# Designing a minibinder against ribosomal protein bS6

How does a small protein grip a surface that is partly greasy and partly polar? The site considered here, on the small ribosomal subunit protein bS6 from Chloroflexota, is built largely from strands and a neighboring loop. Covering its hydrophobic side chains is favorable, but any polar group covered along with them loses its water and needs a new partner.

The target sequence: MSERIRNYELIMALSPVANDDEASNILEGISGYIKEQGGDIEEQEIWGIRRLSFPVDDFHEGNYVRTLLKMNSLKTQEFNKILEANQEVLIHMITKVS

The starting binder, 85 residues long: PSEEERNRRRLEAFIRRLEAAGPDGAVPMPLDDPMFAVYQLSKTFRVELELDERRRIITLTLRRGGEEYRYNILVVTEEEYAELQ

Computed backbone of the complex, before any changes:
Amino acid sequence: MSERIRNYELIMALSPVANDDEASNILEGISGYIKEQGGDIEEQEIWGIRRLSFPVDDFHEGNYVRTLLKMNSLKTQEFNKILEANQEVLIHMITKVS
Amino acid sequence: PSEEERNRRRLEAFIRRLEAAGPDGAVPMPLDDPMFAVYQLSKTFRVELELDERRRIITLTLRRGGEEYRYNILVVTEEEYAELQ
């Protein structure tokens, strides 16, 4: 409906000390934000605990999640900042899919 | 060497590889390399990534003020990357 809606792939490494319920809550919060901005979740894959190739906040592992989503391209900068501010998201990478 | 110095050296090597490939080349990388680069470069640049799924090419665009840099990354699996070494 919005002429600025685009497809994105989001890869996140979540805090490895978050248990399954806590990780689910984190993901639900992120999904809620996307939907509030008029987007939608197409797929979400939990890859599980994997080693980080560099330490982040003294963690050497992260819980990797891949999300395919639709989002207004004008909102991606704000979304990046929201993810950067979330202590439970160690690293993330948003890639526009063409 | 300090963690900061190791990260700096890794990022410099990453950029040199991209620059050596030029605008028509693409640097093969496993997932961890672009994620590291995005983490570090986002401290200074606005970082944009666009994947051409058909070619498996990510275009990495860095913007800061009036400056813009573009690089191409070939997305490979860990197995494929190991075979290239």

All structures and outcomes here come from computation, with no experimental measurement. Each design is made from, and compared with, the parent sequence, meaning the best binder so far. Substitutions are always in the binder, and they are dropped unless described as carried forward.

## Design 1: E50L/D52G

In the binder's second strand, E50 lies against target K96 and S98 and hydrogen-bonds to the serine, while D52 only grazes that serine. Predicted affinity decreases sharply, and no reliable bound structure emerges. Leucine cannot make glutamate's side-chain hydrogen bond, and glycine may loosen the strand, so either could be responsible.

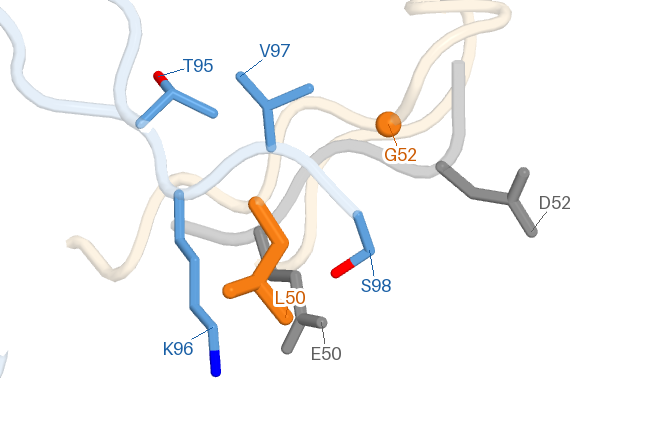
E50L/D52G overlaid on the parent's pose near target K96 and S98, with old side chains in gray, new ones in orange and target residues in blue. Dashes in these pictures mark polar contacts in a single prediction; the text counts only contacts that most of the models share.

## Design 2: D32F/F36M

These positions in the binder's second helix face the target loop, where D32 meets S53 and F36 meets F54. The result is a large decrease in predicted affinity.

F32 just brushes target R50, while M36 touches both loop residues. Binder N7 and Q40 gain contact with target F54, but binder R10 loses a hydrogen bond to target S53. The added packing apparently cannot make up for disturbing the original polar and aromatic fit.

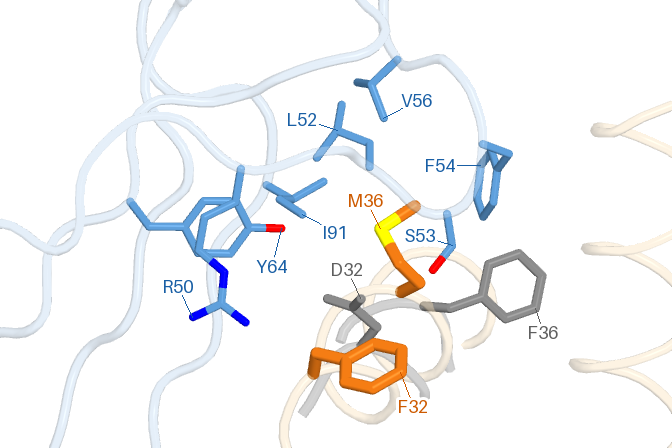
D32F/F36M beside target R50, S53 and F54.

## Design 3: L49F/E50L

Binder L49 rests on target M93 and T95, and its backbone hydrogen-bonds to that of target K96. Its neighbor E50 contacts target K96 and S98. Predicted affinity falls steeply, and the binder cannot be placed with confidence. A ring may crowd position 49, or the polar contact at 50 may be missed.

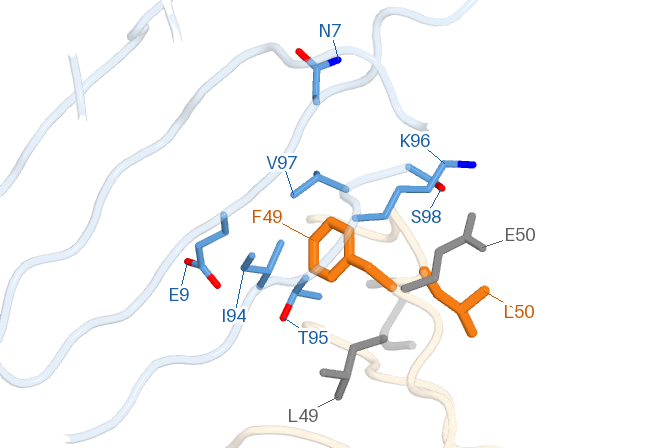
L49F/E50L overlaid on the parent's pose along target I94 to S98.

## Design 4: R10I/D52E

From the binder's first helix, R10 hydrogen-bonds to target S53, including its backbone. D52 has only a glancing contact with target S98. This pair greatly decreases predicted affinity and leaves the bound arrangement uncertain. Isoleucine lacks arginine's reach and hydrogen-bond donors, a plausible cause, although D52E may contribute.

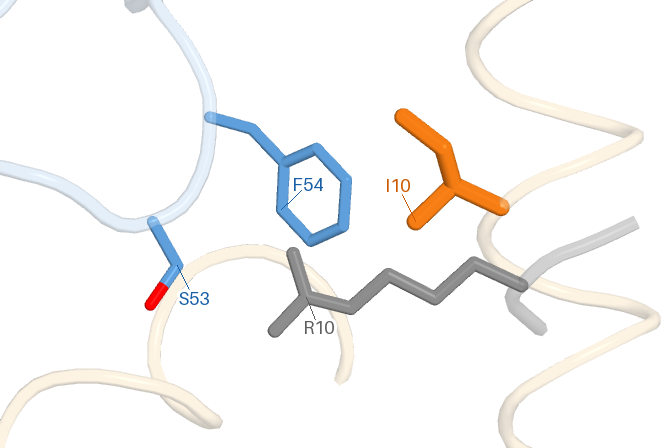
R10I near target S53 and F54.

## Design 5: E50M

Here the only change is to E50, the binder glutamate that lies along target K96 and hydrogen-bonds to target S98. Predicted affinity drops far below the parent's, with no dependable model of the complex. Methionine is similar in length but has no carboxylate, which suggests that charge or hydrogen bonding matters here beyond simply filling space.

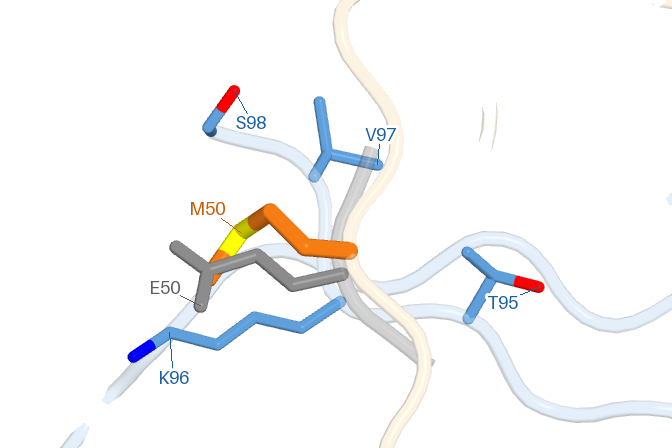
E50M beside target K96, V97 and S98.

## Design 6: R46T/L49I

Binder R46 touches and hydrogen-bonds to Q77 in a target helix, while L49 sits against target M93 and T95. A large loss of predicted affinity follows, and the binder's position is unresolved. Threonine and isoleucine generally suit strands, but the first may be too short to reach target Q77, and the second branches closer to the backbone than leucine, which could spoil the fit.

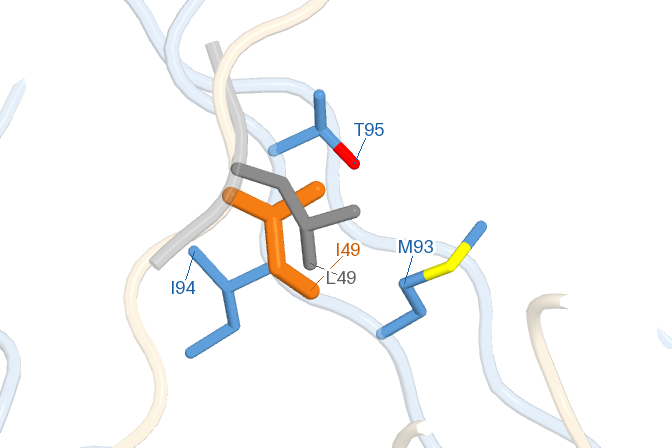
L49I near target M93, I94 and T95.

## Design 7: Y39M/E53L

Y39, in the binder's second helix, spans target F54 and I91. E53, in a binder loop, touches target V97. Predicted affinity decreases.

M39 keeps target I91 but loses F54, and L53 still meets target V97. Elsewhere, binder R10 picks up target F54 and binder D32 forms hydrogen bonds to target S53. Those gains may not offset the lost ring-to-ring contact, though removing the charge at 53 could also matter.

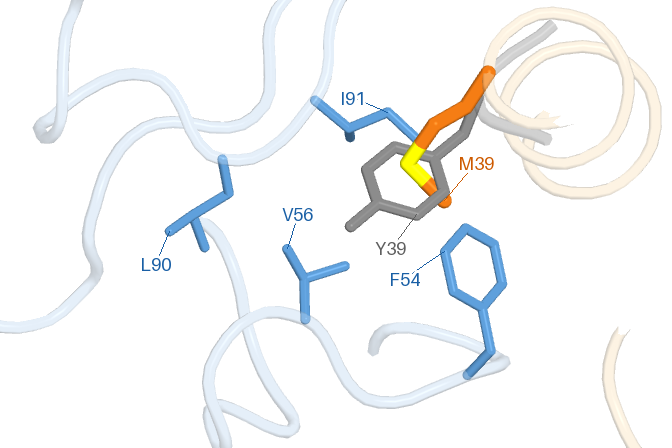
Y39M beside target F54 and I91.

## Design 8: M35R/Y39F

Binder M35 nestles among target I11, Y64, I91, H92 and M93, one helical turn from Y39, which covers target F54 and I91. Predicted affinity decreases heavily, and no trustworthy pose is found. Burying arginine's charge in a largely hydrophobic patch is a likely cost, but its effect cannot be separated from the loss of tyrosine's hydroxyl.

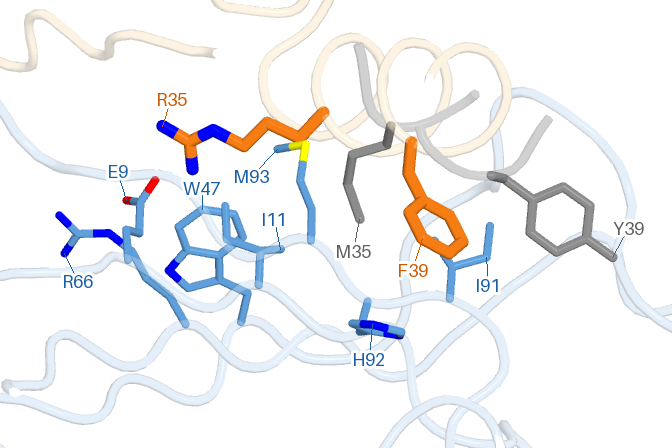
M35R/Y39F with target I11, I91, H92 and M93.

## Design 9: E3Q/P34W

E3, in the binder's first helix, hardly reaches target P55, and P34, in the second, hardly reaches target M93. Predicted affinity increases, and both substitutions are carried forward into the parent sequence.

Q3 now sits against target P55 and W34 against target M93. Turning marginal contacts into fuller packing probably explains the gain, although the share of each substitution is unknown.

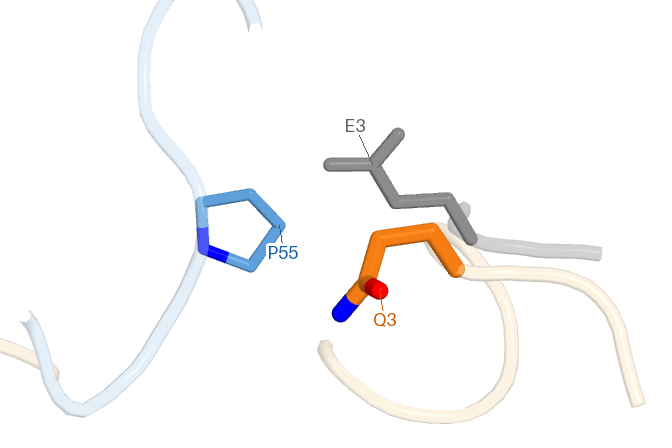
E3Q next to target P55.

## Design 10: L49F

This substitution enlarges binder L49, whose side chain meets target M93 and T95 while its backbone pairs with target K96. The design has much lower predicted affinity and no well-defined binding mode. Because phenylalanine is also hydrophobic, the trouble is probably shape: a rigid ring may hold the paired strands apart.

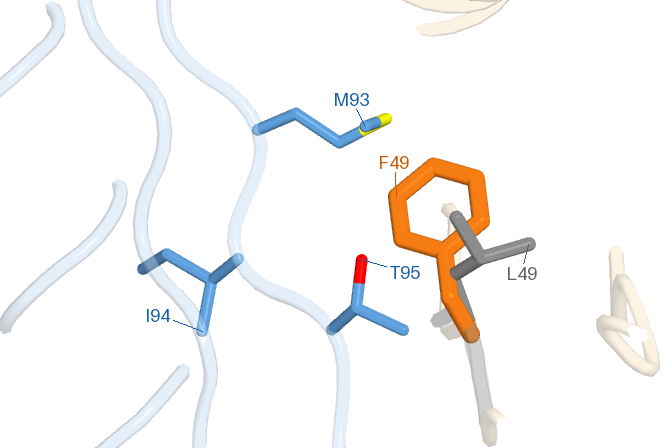
L49F against target M93, I94 and T95.

## Design 11: M35E/E50M

In the current parent, M35 contacts target I11, I91 and M93, and E50 touches target K96 and hydrogen-bonds to S98. Together the substitutions cause a steep decrease in predicted affinity.

E35 hydrogen-bonds to target Y64 and keeps I91, but gives up I11 and M93. M50 stays on target K96 without the bond to S98, and binder L31 loses target I11. The design seems to put charge where the target is greasy and remove it where the target is polar.

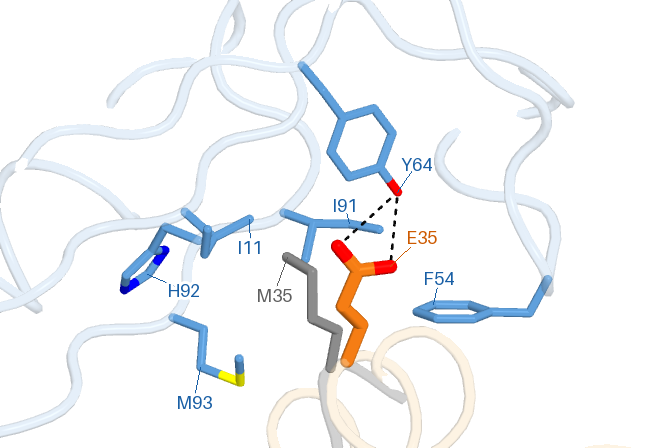
M35E among target I11, Y64, I91 and M93.

## Design 12: R10S/V38D

Binder R10 supplies hydrogen bonds to target S53, and V38, in the second helix, leans on target M93. Predicted affinity is greatly reduced.

The binder adopts a different pose, in which S10 touches target P55 and hydrogen-bonds to its backbone, while D38 has no lasting contact. Serine may be too short for arginine's role, and aspartate is a poor partner for methionine, so either could drive the shift.

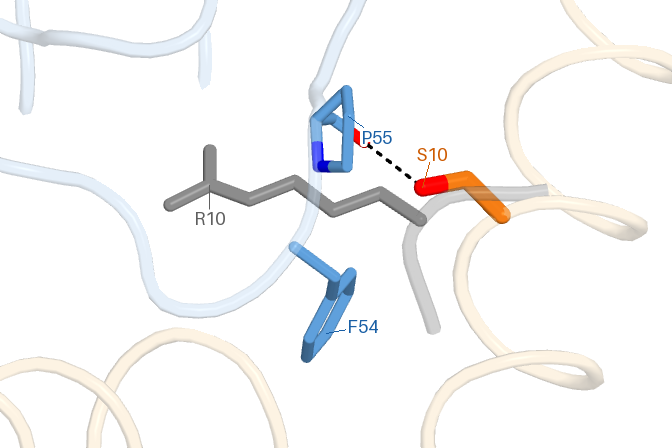
R10S near target F54 and P55, with the parent binder overlaid on the new pose.

## Design 13: E83A

E83 lies in the binder's third helix and has no persistent contact with the target. Predicted affinity is essentially unchanged, and the parent stays as it is. A83 makes no steady contact either, so this glutamate appears to contribute little to the interface.

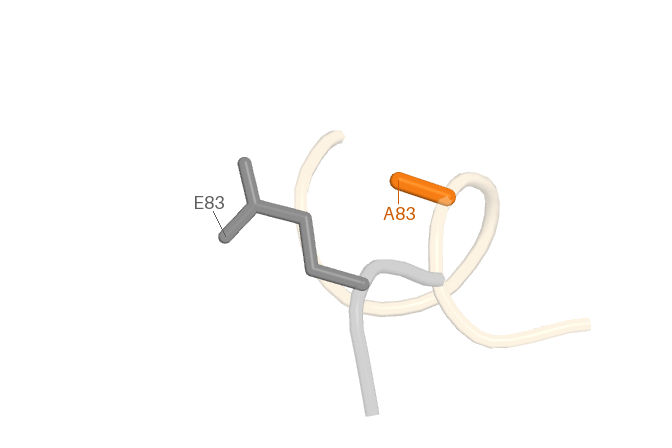
E83A, with the parent binder overlaid on the new pose and no target residue close enough to show.

## Design 14: Q3M/R10G

Both positions are in the binder's first helix, with Q3 against target P55 and R10 hydrogen-bonded to target S53. The decrease in predicted affinity is large.

M3 still meets target P55, but G10 makes no stable contact. Binder D32 loses target S53 and binder Y39 loses target V56, although binder D33 gains a backbone hydrogen bond with target S53. Removing arginine is the likelier cause, perhaps compounded by glycine's tendency to weaken helices, but Q3M cannot be ruled out.

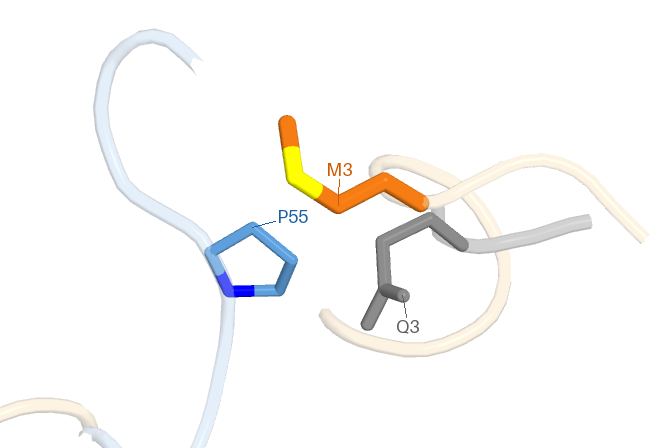
Q3M next to target P55.

## Design 15: M35W

Tryptophan replaces the binder methionine that fits among target I11, I91 and M93. Predicted affinity decreases by a wide margin.

W35 keeps those partners and adds target M12 and A13. However, binder L31 loses target I11 and W47, and binder R46 no longer rests on target Q77. The bulky ring seems to gain local contacts by displacing other parts of the interface.

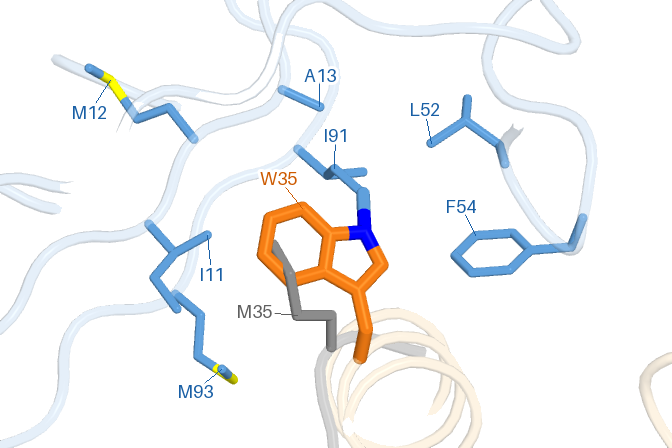
M35W among target I11, M12, A13, I91 and M93.

## Design 16: E19K/L51H

E19, in the binder's first helix, has no regular target partner. L51, in the second strand, forms backbone-to-backbone hydrogen bonds with target K96 and S98. Predicted affinity holds about level, and neither substitution is kept. K19 remains out of steady contact and H51 preserves the strand pairing, presumably because those bonds do not involve the side chain.

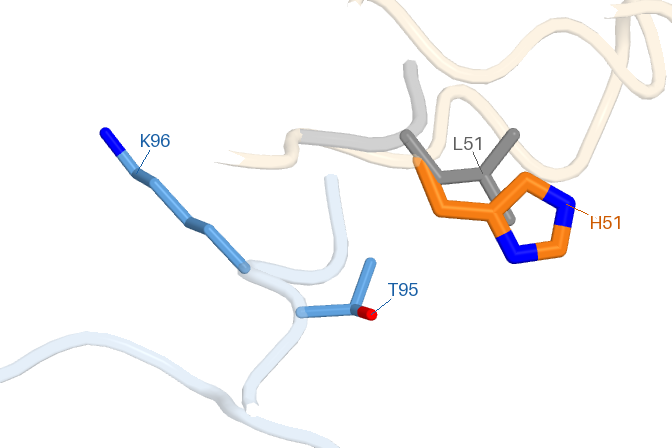
L51H beside target T95 and K96.

## Design 17: L51H

The histidine now comes alone, at the binder position whose backbone pairs with target K96 and S98. There is no appreciable change in predicted affinity, so the parent retains leucine. The same hydrogen bonds persist, suggesting that this position contributes mainly through its backbone.

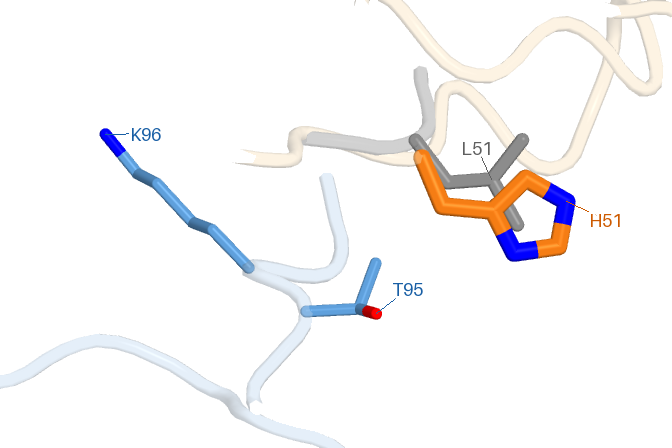
L51H as a single substitution, near target T95 and K96.

## Design 18: F14M

F14 belongs to the binder's first helix and makes no sustained contact with the target. With methionine here, predicted affinity increases, and F14M is carried forward. M14 has no steady target partner either, so the contacts do not explain the gain. A change in the binder's internal packing is one possibility.

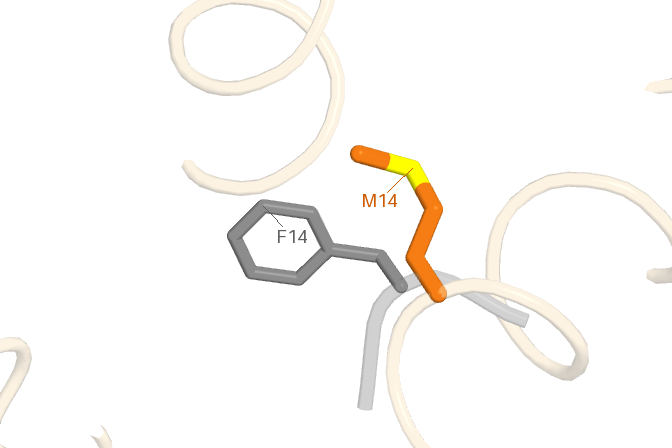
F14M, with no target residue close enough to show.

## Design 19: W34R/Q40M

In the binder's second helix, W34 lies on target M93 and Q40 skims target F54. The pair increases predicted affinity, and both substitutions are carried forward.

R34 still contacts target M93, plausibly through the hydrocarbon stretch of its side chain, while M40 has no consistent contact. Binder M35 trades target Y64 for H92, binder I58 gains target T95, and binder Y39 loses target V56. The interface may settle into a better fit, but neither substitution can be credited alone.

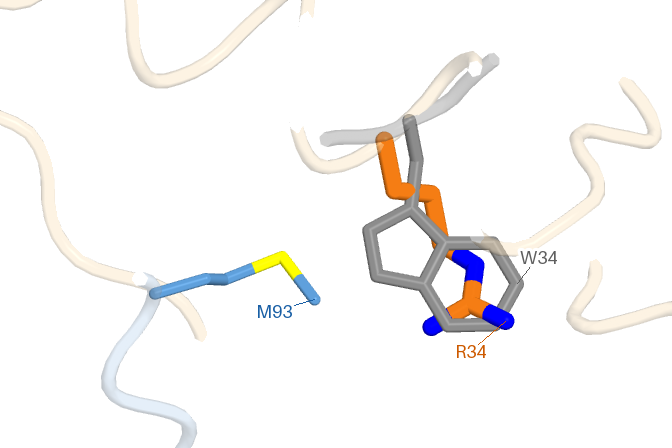
W34R against target M93.

## The best design

Design 19 is the best overall. It differs from the start by E3Q/F14M/P34R/Q40M, has far higher predicted affinity, and forms a confidently modelled interface.

Its sequence: PSQEERNRRRLEAMIRRLEAAGPDGAVPMPLDDRMFAVYMLSKTFRVELELDERRRIITLTLRRGGEEYRYNILVVTEEEYAELQ

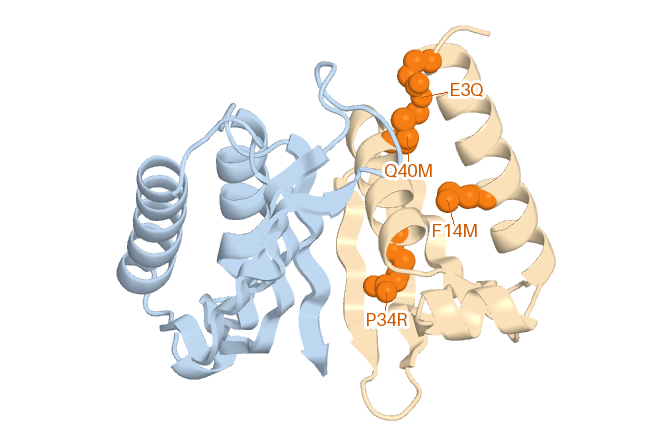
The final complex, with the target in pale blue, the binder in pale orange and the side chains changed from the start as orange spheres.

## What this target wants from a binder

The predictions favor a helix that lays well-fitted hydrophobic side chains on the target. Binder M35 is central, meeting target I11, I91, H92 and M93, and flexible methionine fares better there than tryptophan or either design with a charged replacement. Around it, binder L31 covers target I11 and W47, binder V38 meets target M93, and the binder's aromatic F36 and Y39 engage target F54.

They also favor a strand paired with the backbone of target K96 and S98. On the binder, that means leucine at 49 and glutamate at 50, which in the final model forms a salt bridge with target K96 and a hydrogen bond to S98. Position 51 accepts leucine or histidine. Binder R10, bonded to target S53, and R46, against target Q77, look worth keeping, though neither is replaced on its own.

The predicted gains come from positions with marginal or no initial contact: methionine at 14 and, in paired substitutions, glutamine at 3, a long side chain at 34 and methionine at 40. The changes to avoid are extra bulk at 35 or 49, a nonpolar residue at 50 and, less certainly, charge at 35 or 38 or a short side chain at 10.